# Editing a minibinder against the lipoprotein TssJ

The target is TssJ from Rhodospirillales, a lipoprotein of the bacterial type VI secretion system.

Target sequence, which may be one domain of the protein: MAAPQSRGNAGRGSELTRRAFTMTALGVLLAGAHGCGGDKPPPPPPPPTRVEAKIVAAKDLNPDMRGIPAPLFLRVYTLRAETAFANADFFQLHENDTAILGGDLIKRSELVLRPGETQPLSRELEDEVRFLGLVAAYQEIDRATWRALLPVPQNKTTKVTIELGPRDIVIKPAEEPQEKPKKKG

Starting minibinder, 68 residues long: MFNYSALPPEDQAEVLAAYRESGGLSAPLAGLSEEEAERVVAGLSPEQREKLARFTALMRRLREKQRR

Predicted starting complex, target first:
Amino acid sequence: MAAPQSRGNAGRGSELTRRAFTMTALGVLLAGAHGCGGDKPPPPPPPPTRVEAKIVAAKDLNPDMRGIPAPLFLRVYTLRAETAFANADFFQLHENDTAILGGDLIKRSELVLRPGETQPLSRELEDEVRFLGLVAAYQEIDRATWRALLPVPQNKTTKVTIELGPRDIVIKPAEEPQEKPKKKG
Amino acid sequence: MFNYSALPPEDQAEVLAAYRESGGLSAPLAGLSEEEAERVVAGLSPEQREKLARFTALMRRLREKQRR
């Protein structure tokens, strides 16, 4: 039984930069030596594997025993496979993540989110990555949904919203950008 | 290898209480280099350091206990 939550809000679709797109140029070799009928250029490389996430922290994020919201430490693992991550408990990952994840682990990184904060997570991933594993270090870890797993198909861009509630991570598909008439400006 | 789930219930409860009392501060430190961890620890209050040290000592003790 899925109980999907709120959709999050539409942000400004402000992907802007054309300038940085200048020169991931594929070198083209002109090779006429064997050609009868002309050589065609090499096929384009496959698309990168990417994640484009919007991490949205609730205003009542990670409350202490008095109910005061607190910053939340979020760890992101890039993984070849999900099983070791899915089966580990929080303190195993806390104490021994590289040993527990073993050959499944490709990279690890950390983010801190403050109550009410929104952060982007935009990354190109290694070709062998198949999952992101997310671990949120909630203070009330025994009452929290502190783990989330996101499949990331190779050579595709995976777009999601990661909602960090008071005690839970929820991953949702990204909201589609609203299409706006260009003339209105 | 340390296995929280295999601890007796009273030890599990002790870990949870110490972790919560530390405010979860040990999580930012896990996985940092020694240099990075020292910088973070240097920024903590004496109370925060004491609570973190208690959690760290508890985890060391339980790891040793589990090796028996």

The site on TssJ includes a helical stretch bearing Phe90, Phe91, His94 and Glu95, with Asp89 just before it and Asn96, Ala99 and Ile100 beyond. A second segment runs from Ala137 to Asp142. Strands contribute Phe73, Arg75, Arg108 and Glu110, and a loop supplies Met65. The binder meets this surface with its N-terminal loop and helices 1, 2 and 4.

All structures here are models, and every effect on binding comes from a computed score for the interface, not from a measurement. Each variant is compared with the template, meaning the best design so far, and an edit is carried forward only where stated.

1. Changing binder Ser5 to His leaves the ranking about the same. In the N-terminal loop, serine only grazes target Asp89, whereas the larger histidine rests against it. The added contact brings no evident benefit, and the starting design remains the template.

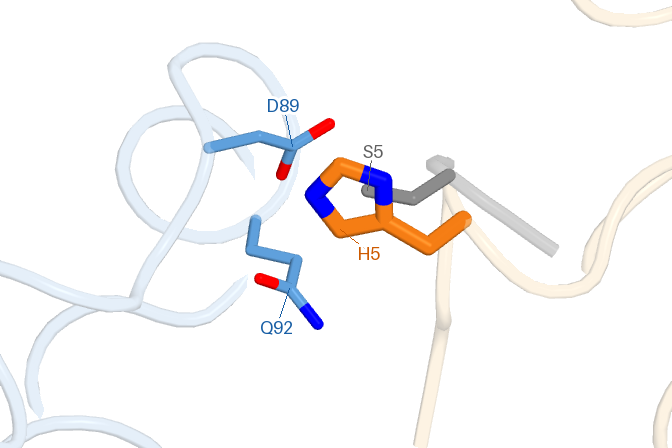
Ser5 to His beside target Asp89 and Gln92, with the old side chain gray, the new one orange and target residues blue. Dashes in these pictures mark polar contacts in a single prediction; some don't hold up in repeat predictions, and the text doesn't count them.

2. The edit Val15 to Tyr is predicted to impair binding severely. Valine, in helix 1, lies against target Phe91, and with tyrosine the binder can no longer be placed reliably. A space suited to a small branched side chain probably cannot hold a phenol ring.

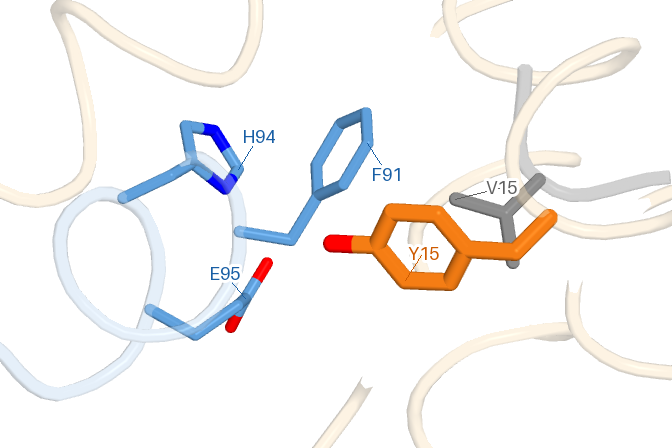
Val15 to Tyr, with target Phe91, His94 and Glu95.

3. With Arg20 to Gln, also in helix 1, the modelled interaction is essentially unchanged. Arginine touches target Met65 and forms a salt bridge with target Glu140, while glutamine keeps only the Met65 contact. The salt bridge therefore seems dispensable, though the template retains arginine.

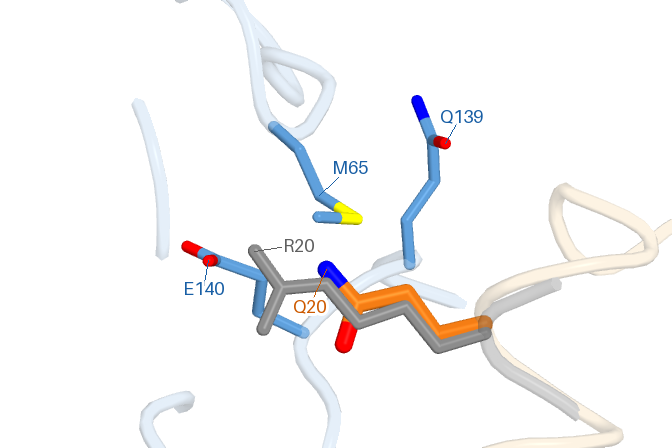
Arg20 to Gln, with target Met65, Gln139 and Glu140.

4. The Phe55 to Arg variant ranks lower. From helix 4, phenylalanine meets the rings of target Phe91 and His94, but the arginine variant yields no trustworthy model of the complex. A flexible, charged side chain is presumably a poor substitute in this aromatic cluster.

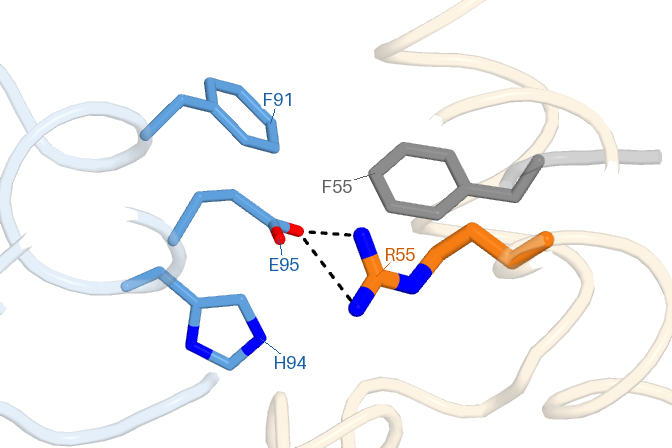
Phe55 to Arg, with target Phe91, His94 and Glu95.

5. Changing Pro28 to Arg in helix 2 is predicted to improve binding. Proline sits against target Phe73, which arginine only brushes in this model, so the contacts do not explain the gain. This variant becomes the template.

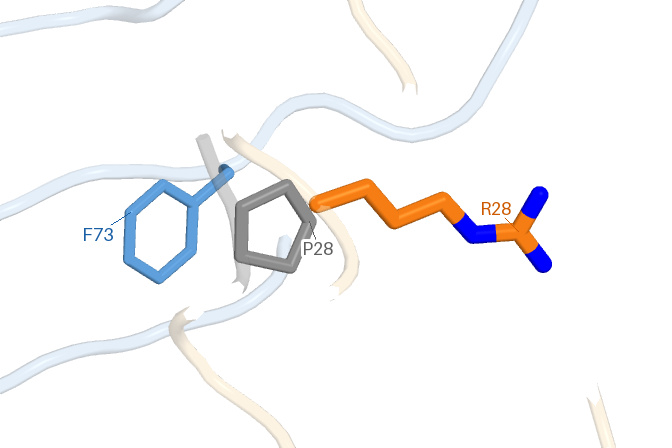
Pro28 to Arg beside target Phe73.

6. The Arg28 to Lys variant ranks about level with the new template. Lysine makes fuller contact with target Phe73 than arginine does, to no clear advantage. The two long, positively charged side chains appear interchangeable here, and Arg28 stays.

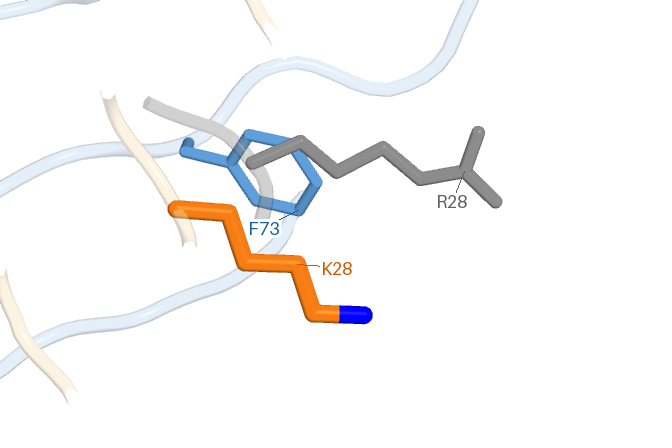
Arg28 to Lys beside target Phe73.

7. After the edit Tyr19 to Ile, the modelled interaction gets much weaker. Tyrosine projects from helix 1 to target Phe90, Phe91, Gln139 and Ile141, spanning two segments of the site. With isoleucine, the binder's position becomes uncertain. Hydrophobicity alone seems insufficient, probably because the short, branched side chain lacks the ring's reach and flat face.

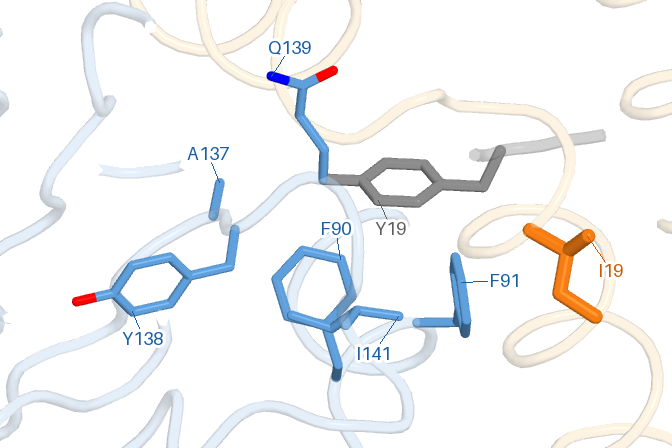
Tyr19 to Ile, with the variant laid onto the earlier design's pose, near target Phe90, Phe91, Gln139 and Ile141.

8. Changing Asn3 to Asp makes little difference to the score. Asparagine lightly touches target Asp89 and Gln92. Aspartate forms a hydrogen bond to Gln92 but brings a negative charge near Asp89. Elsewhere, the backbone of binder Phe2 gains a hydrogen bond to target Asn96, while binder Met59 leaves target Phe91. These gains and losses may cancel.

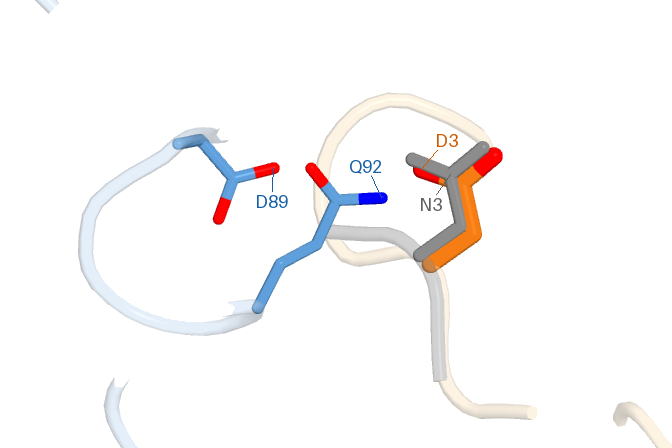
Asn3 to Asp, with target Asp89 and Gln92.

9. The Tyr4 to Gln variant is far inferior by the score. Tyrosine lies against target Asp89 and Phe91, and its backbone hydrogen-bonds to Asp89. The variant has no dependable docked arrangement. Since glutamine could in principle make the same backbone bond, loss of the ring is the likelier cause.

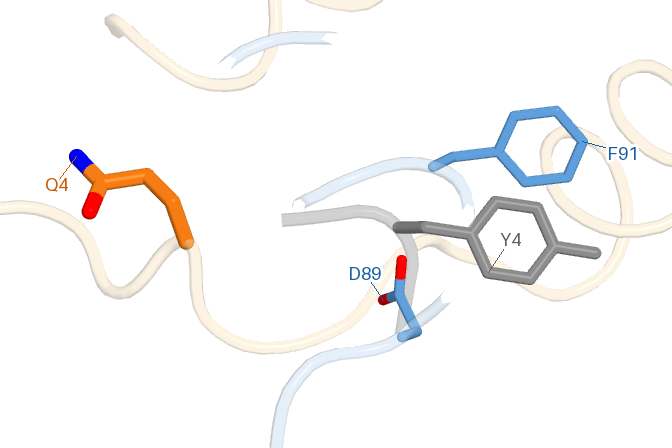
Tyr4 to Gln, with the variant laid onto the earlier design's pose, near target Asp89 and Phe91.

10. The edit Arg20 to Asn is predicted to impair binding greatly. Arginine reaches target Met65 and Glu140, whereas the asparagine model is too uncertain to assign contacts. Glutamine was tolerated here and is also neutral, so lost charge is an unlikely explanation by itself. Asparagine is one methylene shorter than glutamine and may fail to reach Met65, and it is also less favorable in a helix.

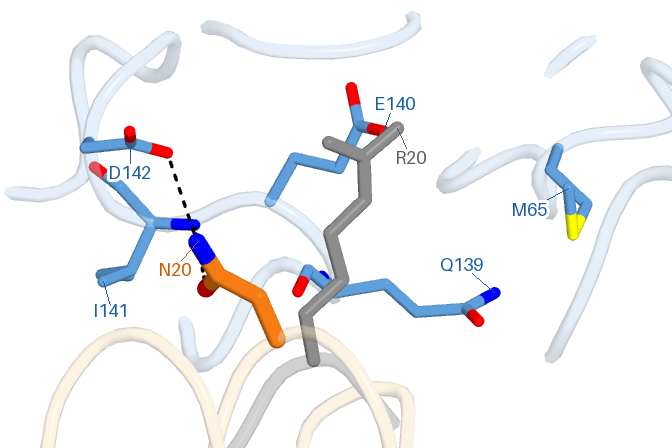
Arg20 to Asn, with target Met65 and Gln139 through Asp142.

11. With Ser26 to His in helix 2, the design ranks lower. Serine hydrogen-bonds to target His94, while histidine leans on that residue and bonds to target Glu95 instead. Binder Arg20, Phe55 and Met59 lose their respective contacts with target Met65, His94 and Phe91, suggesting that the bulkier side chain shifts the binder on the site.

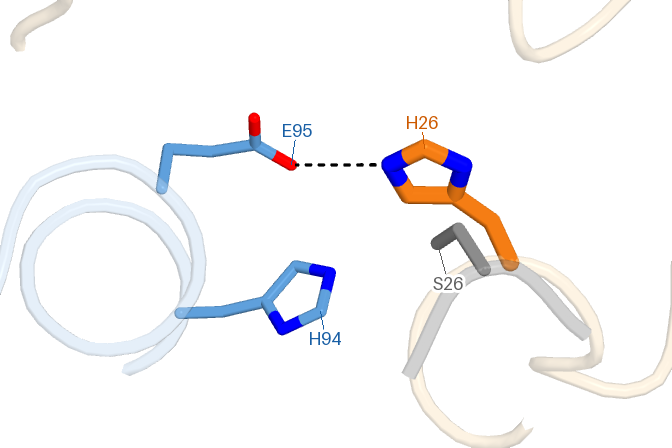
Ser26 to His, with target His94 and Glu95.

12. On changing Leu16 to Arg, the modelled interaction gets stronger. Leucine, in helix 1, touches target Phe91 and Asp142. Arginine lies along target Ile141 and Asp142 and forms a salt bridge with the latter, a charge pairing that plausibly accounts for the gain. Binder Phe2 also acquires a backbone hydrogen bond to target Asn96, while binder Met59 parts from target Phe91. Arg16 joins Arg28 in the template.

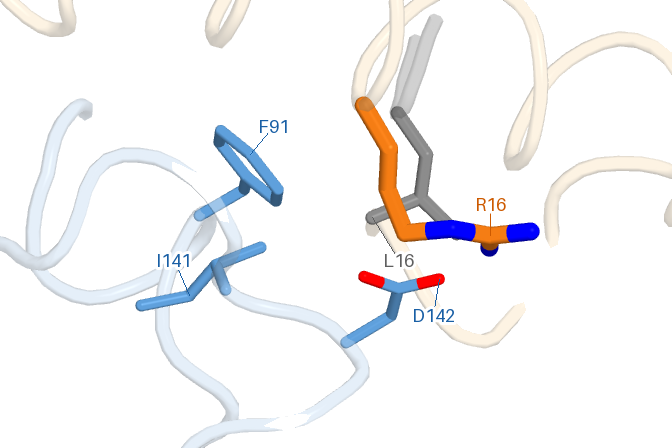
Leu16 to Arg, with target Phe91, Ile141 and Asp142.

13. The Ala27 to Arg variant ranks far lower. Alanine, in helix 2, uses its backbone to hydrogen-bond with target Arg75. The new arginine instead presses against target Arg75, His94 and Ala137, placing two positive charges close together, and binder Met1 loses contact with target Asn96. Repulsion and crowding probably outweigh the extra surface covered.

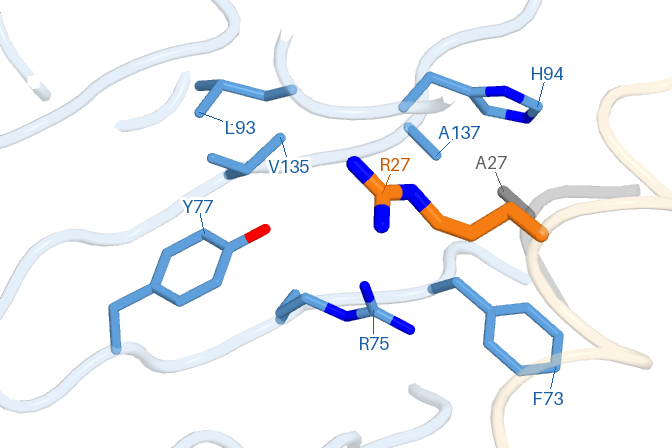
Ala27 to Arg, with the old binder laid onto the new pose, near target Phe73, Arg75, His94 and Ala137.

14. Changing Arg28 to Ile makes the modelled interaction much weaker. In the current template, arginine rests on target Phe73, which isoleucine scarcely reaches. Backbone hydrogen bonds from binder Phe2 to target Asn96 and from binder Ala27 to target Arg75 also disappear. Taken with the proline and lysine results, this suggests a preference for a long, flexible, positive side chain, though length and charge have not been separated.

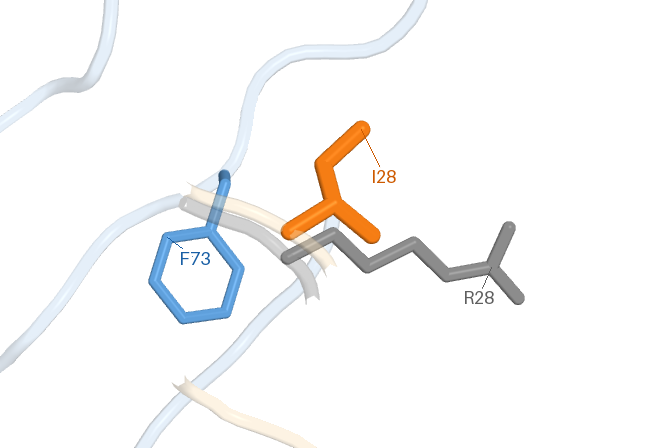
Arg28 to Ile beside target Phe73.

15. The Tyr19 to Trp variant is superior by the score. In this template, tyrosine contacts target Phe90, Phe91 and Gln139 and hydrogen-bonds to the backbone of target Ala137. Tryptophan keeps that packing, extends it to target His94, Ala137 and Ile141, and bonds to the backbone of target Tyr138 instead. The broader indole seems to fill the space more completely, offsetting a lost backbone bond between binder Ala27 and target Arg75. Trp19 is carried forward.

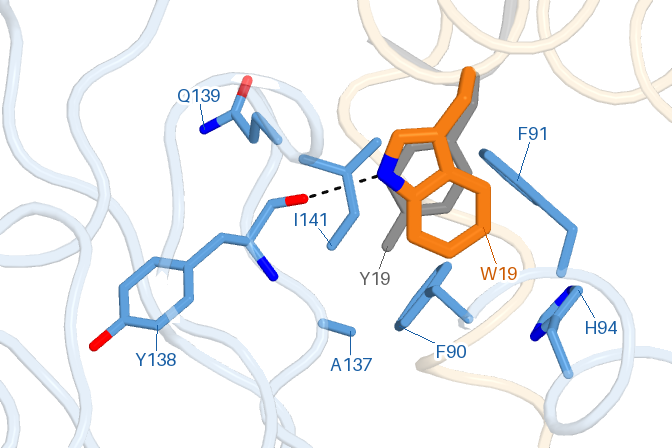
Tyr19 to Trp among target Phe90, Phe91, His94, Ala137, Tyr138, Gln139 and Ile141.

16. The edit Tyr4 to Glu is predicted to impair binding. Tyrosine covers target Asp89 and Phe91, and glutamate keeps the Phe91 contact but sets a like charge beside Asp89. Binder Phe2 now reaches Phe91, while binder Arg16 loses its salt bridge to target Asp142. Repulsion may contribute, but neutral glutamine also fared poorly on an earlier template, which points to the missing ring.

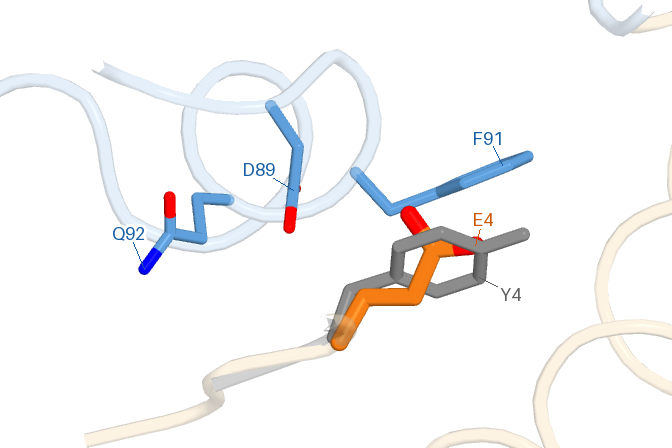
Tyr4 to Glu, with target Asp89, Phe91 and Gln92.

17. With Gly31 to Trp, the design is inferior by the score. This loop glycine just skims target Arg108 and Glu110, and tryptophan settles against Glu110. The contacts do not account for the decline, although the loop may depend on glycine's backbone freedom.

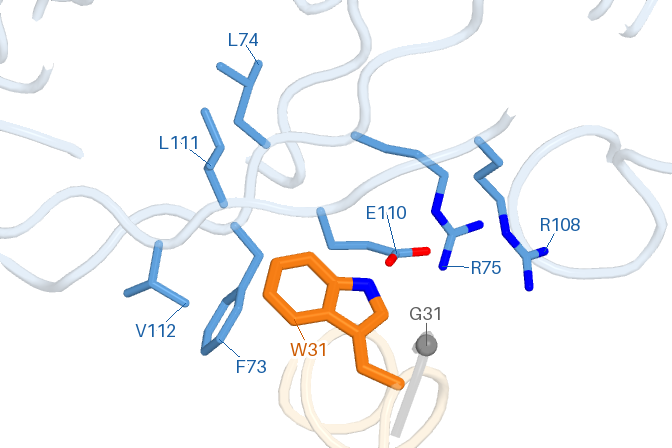
Gly31 to Trp, near target Phe73, Arg75, Arg108 and Glu110.

18. The Phe2 to His variant ranks lower. Phenylalanine lies against target Glu95 while its backbone bonds to target Asn96. Histidine makes only glancing contacts with target Gln92, Asn96 and Ile100, and binder Met1 pulls away from the latter two. The larger, more hydrophobic ring may help seat the N-terminus.

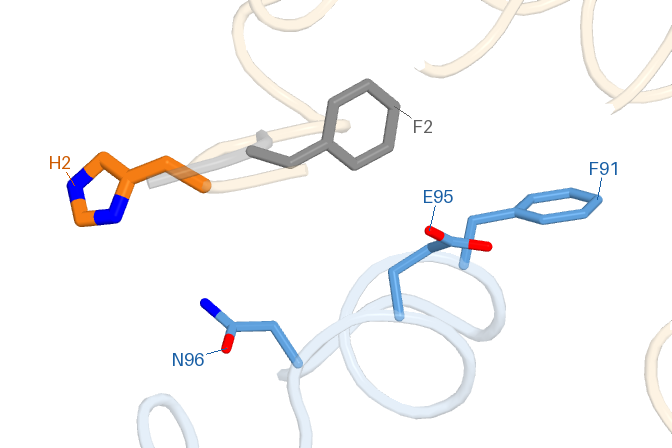
Phe2 to His, with target Phe91, Glu95 and Asn96.

The best design combines Leu16 to Arg, Tyr19 to Trp and Pro28 to Arg. It ranks far higher than the starting design, and its interface is predicted with confidence.

Final sequence: MFNYSALPPEDQAEVRAAWRESGGLSARLAGLSEEEAERVVAGLSPEQREKLARFTALMRRLREKQRR

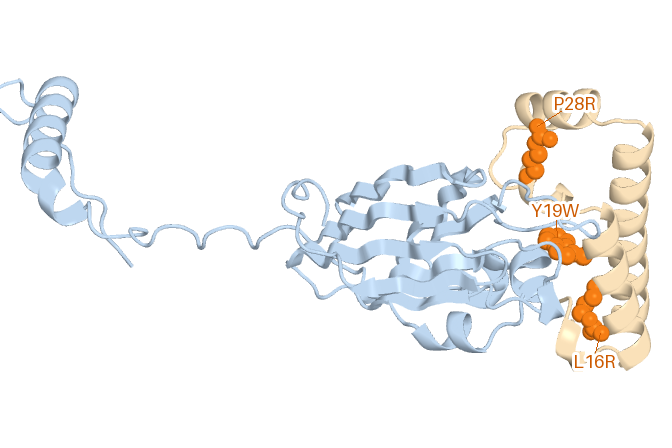
The whole final complex, with the target pale blue, the binder pale orange and side chains that differ from the start as orange spheres.

The predictions favor a binder that surrounds target Phe91 with well-fitted hydrophobic groups: aromatic rings at binder positions 4 and 55, a compact valine at 15, and a large aromatic at 19, where tryptophan also hydrogen-bonds to the target backbone. Phenylalanine is preferred to histidine at position 2, beside target Glu95.

Around this core, the models favor arginine at binder position 16, opposite target Asp142, and arginine or lysine at 28, beside target Phe73. Position 20 appears to need length more than charge, with arginine or glutamine reaching target Met65. Small residues are preferred at 26, 27 and 31, although only one bulky replacement was tried at each.

The predictions argue against removing the core's aromatic rings, putting a large ring at binder position 15, using short side chains at 20 or 28, and crowding target Arg75 with another positive charge. They also give no reason to add contacts for their own sake, since several variants touch more of the target at the edited position without ranking higher.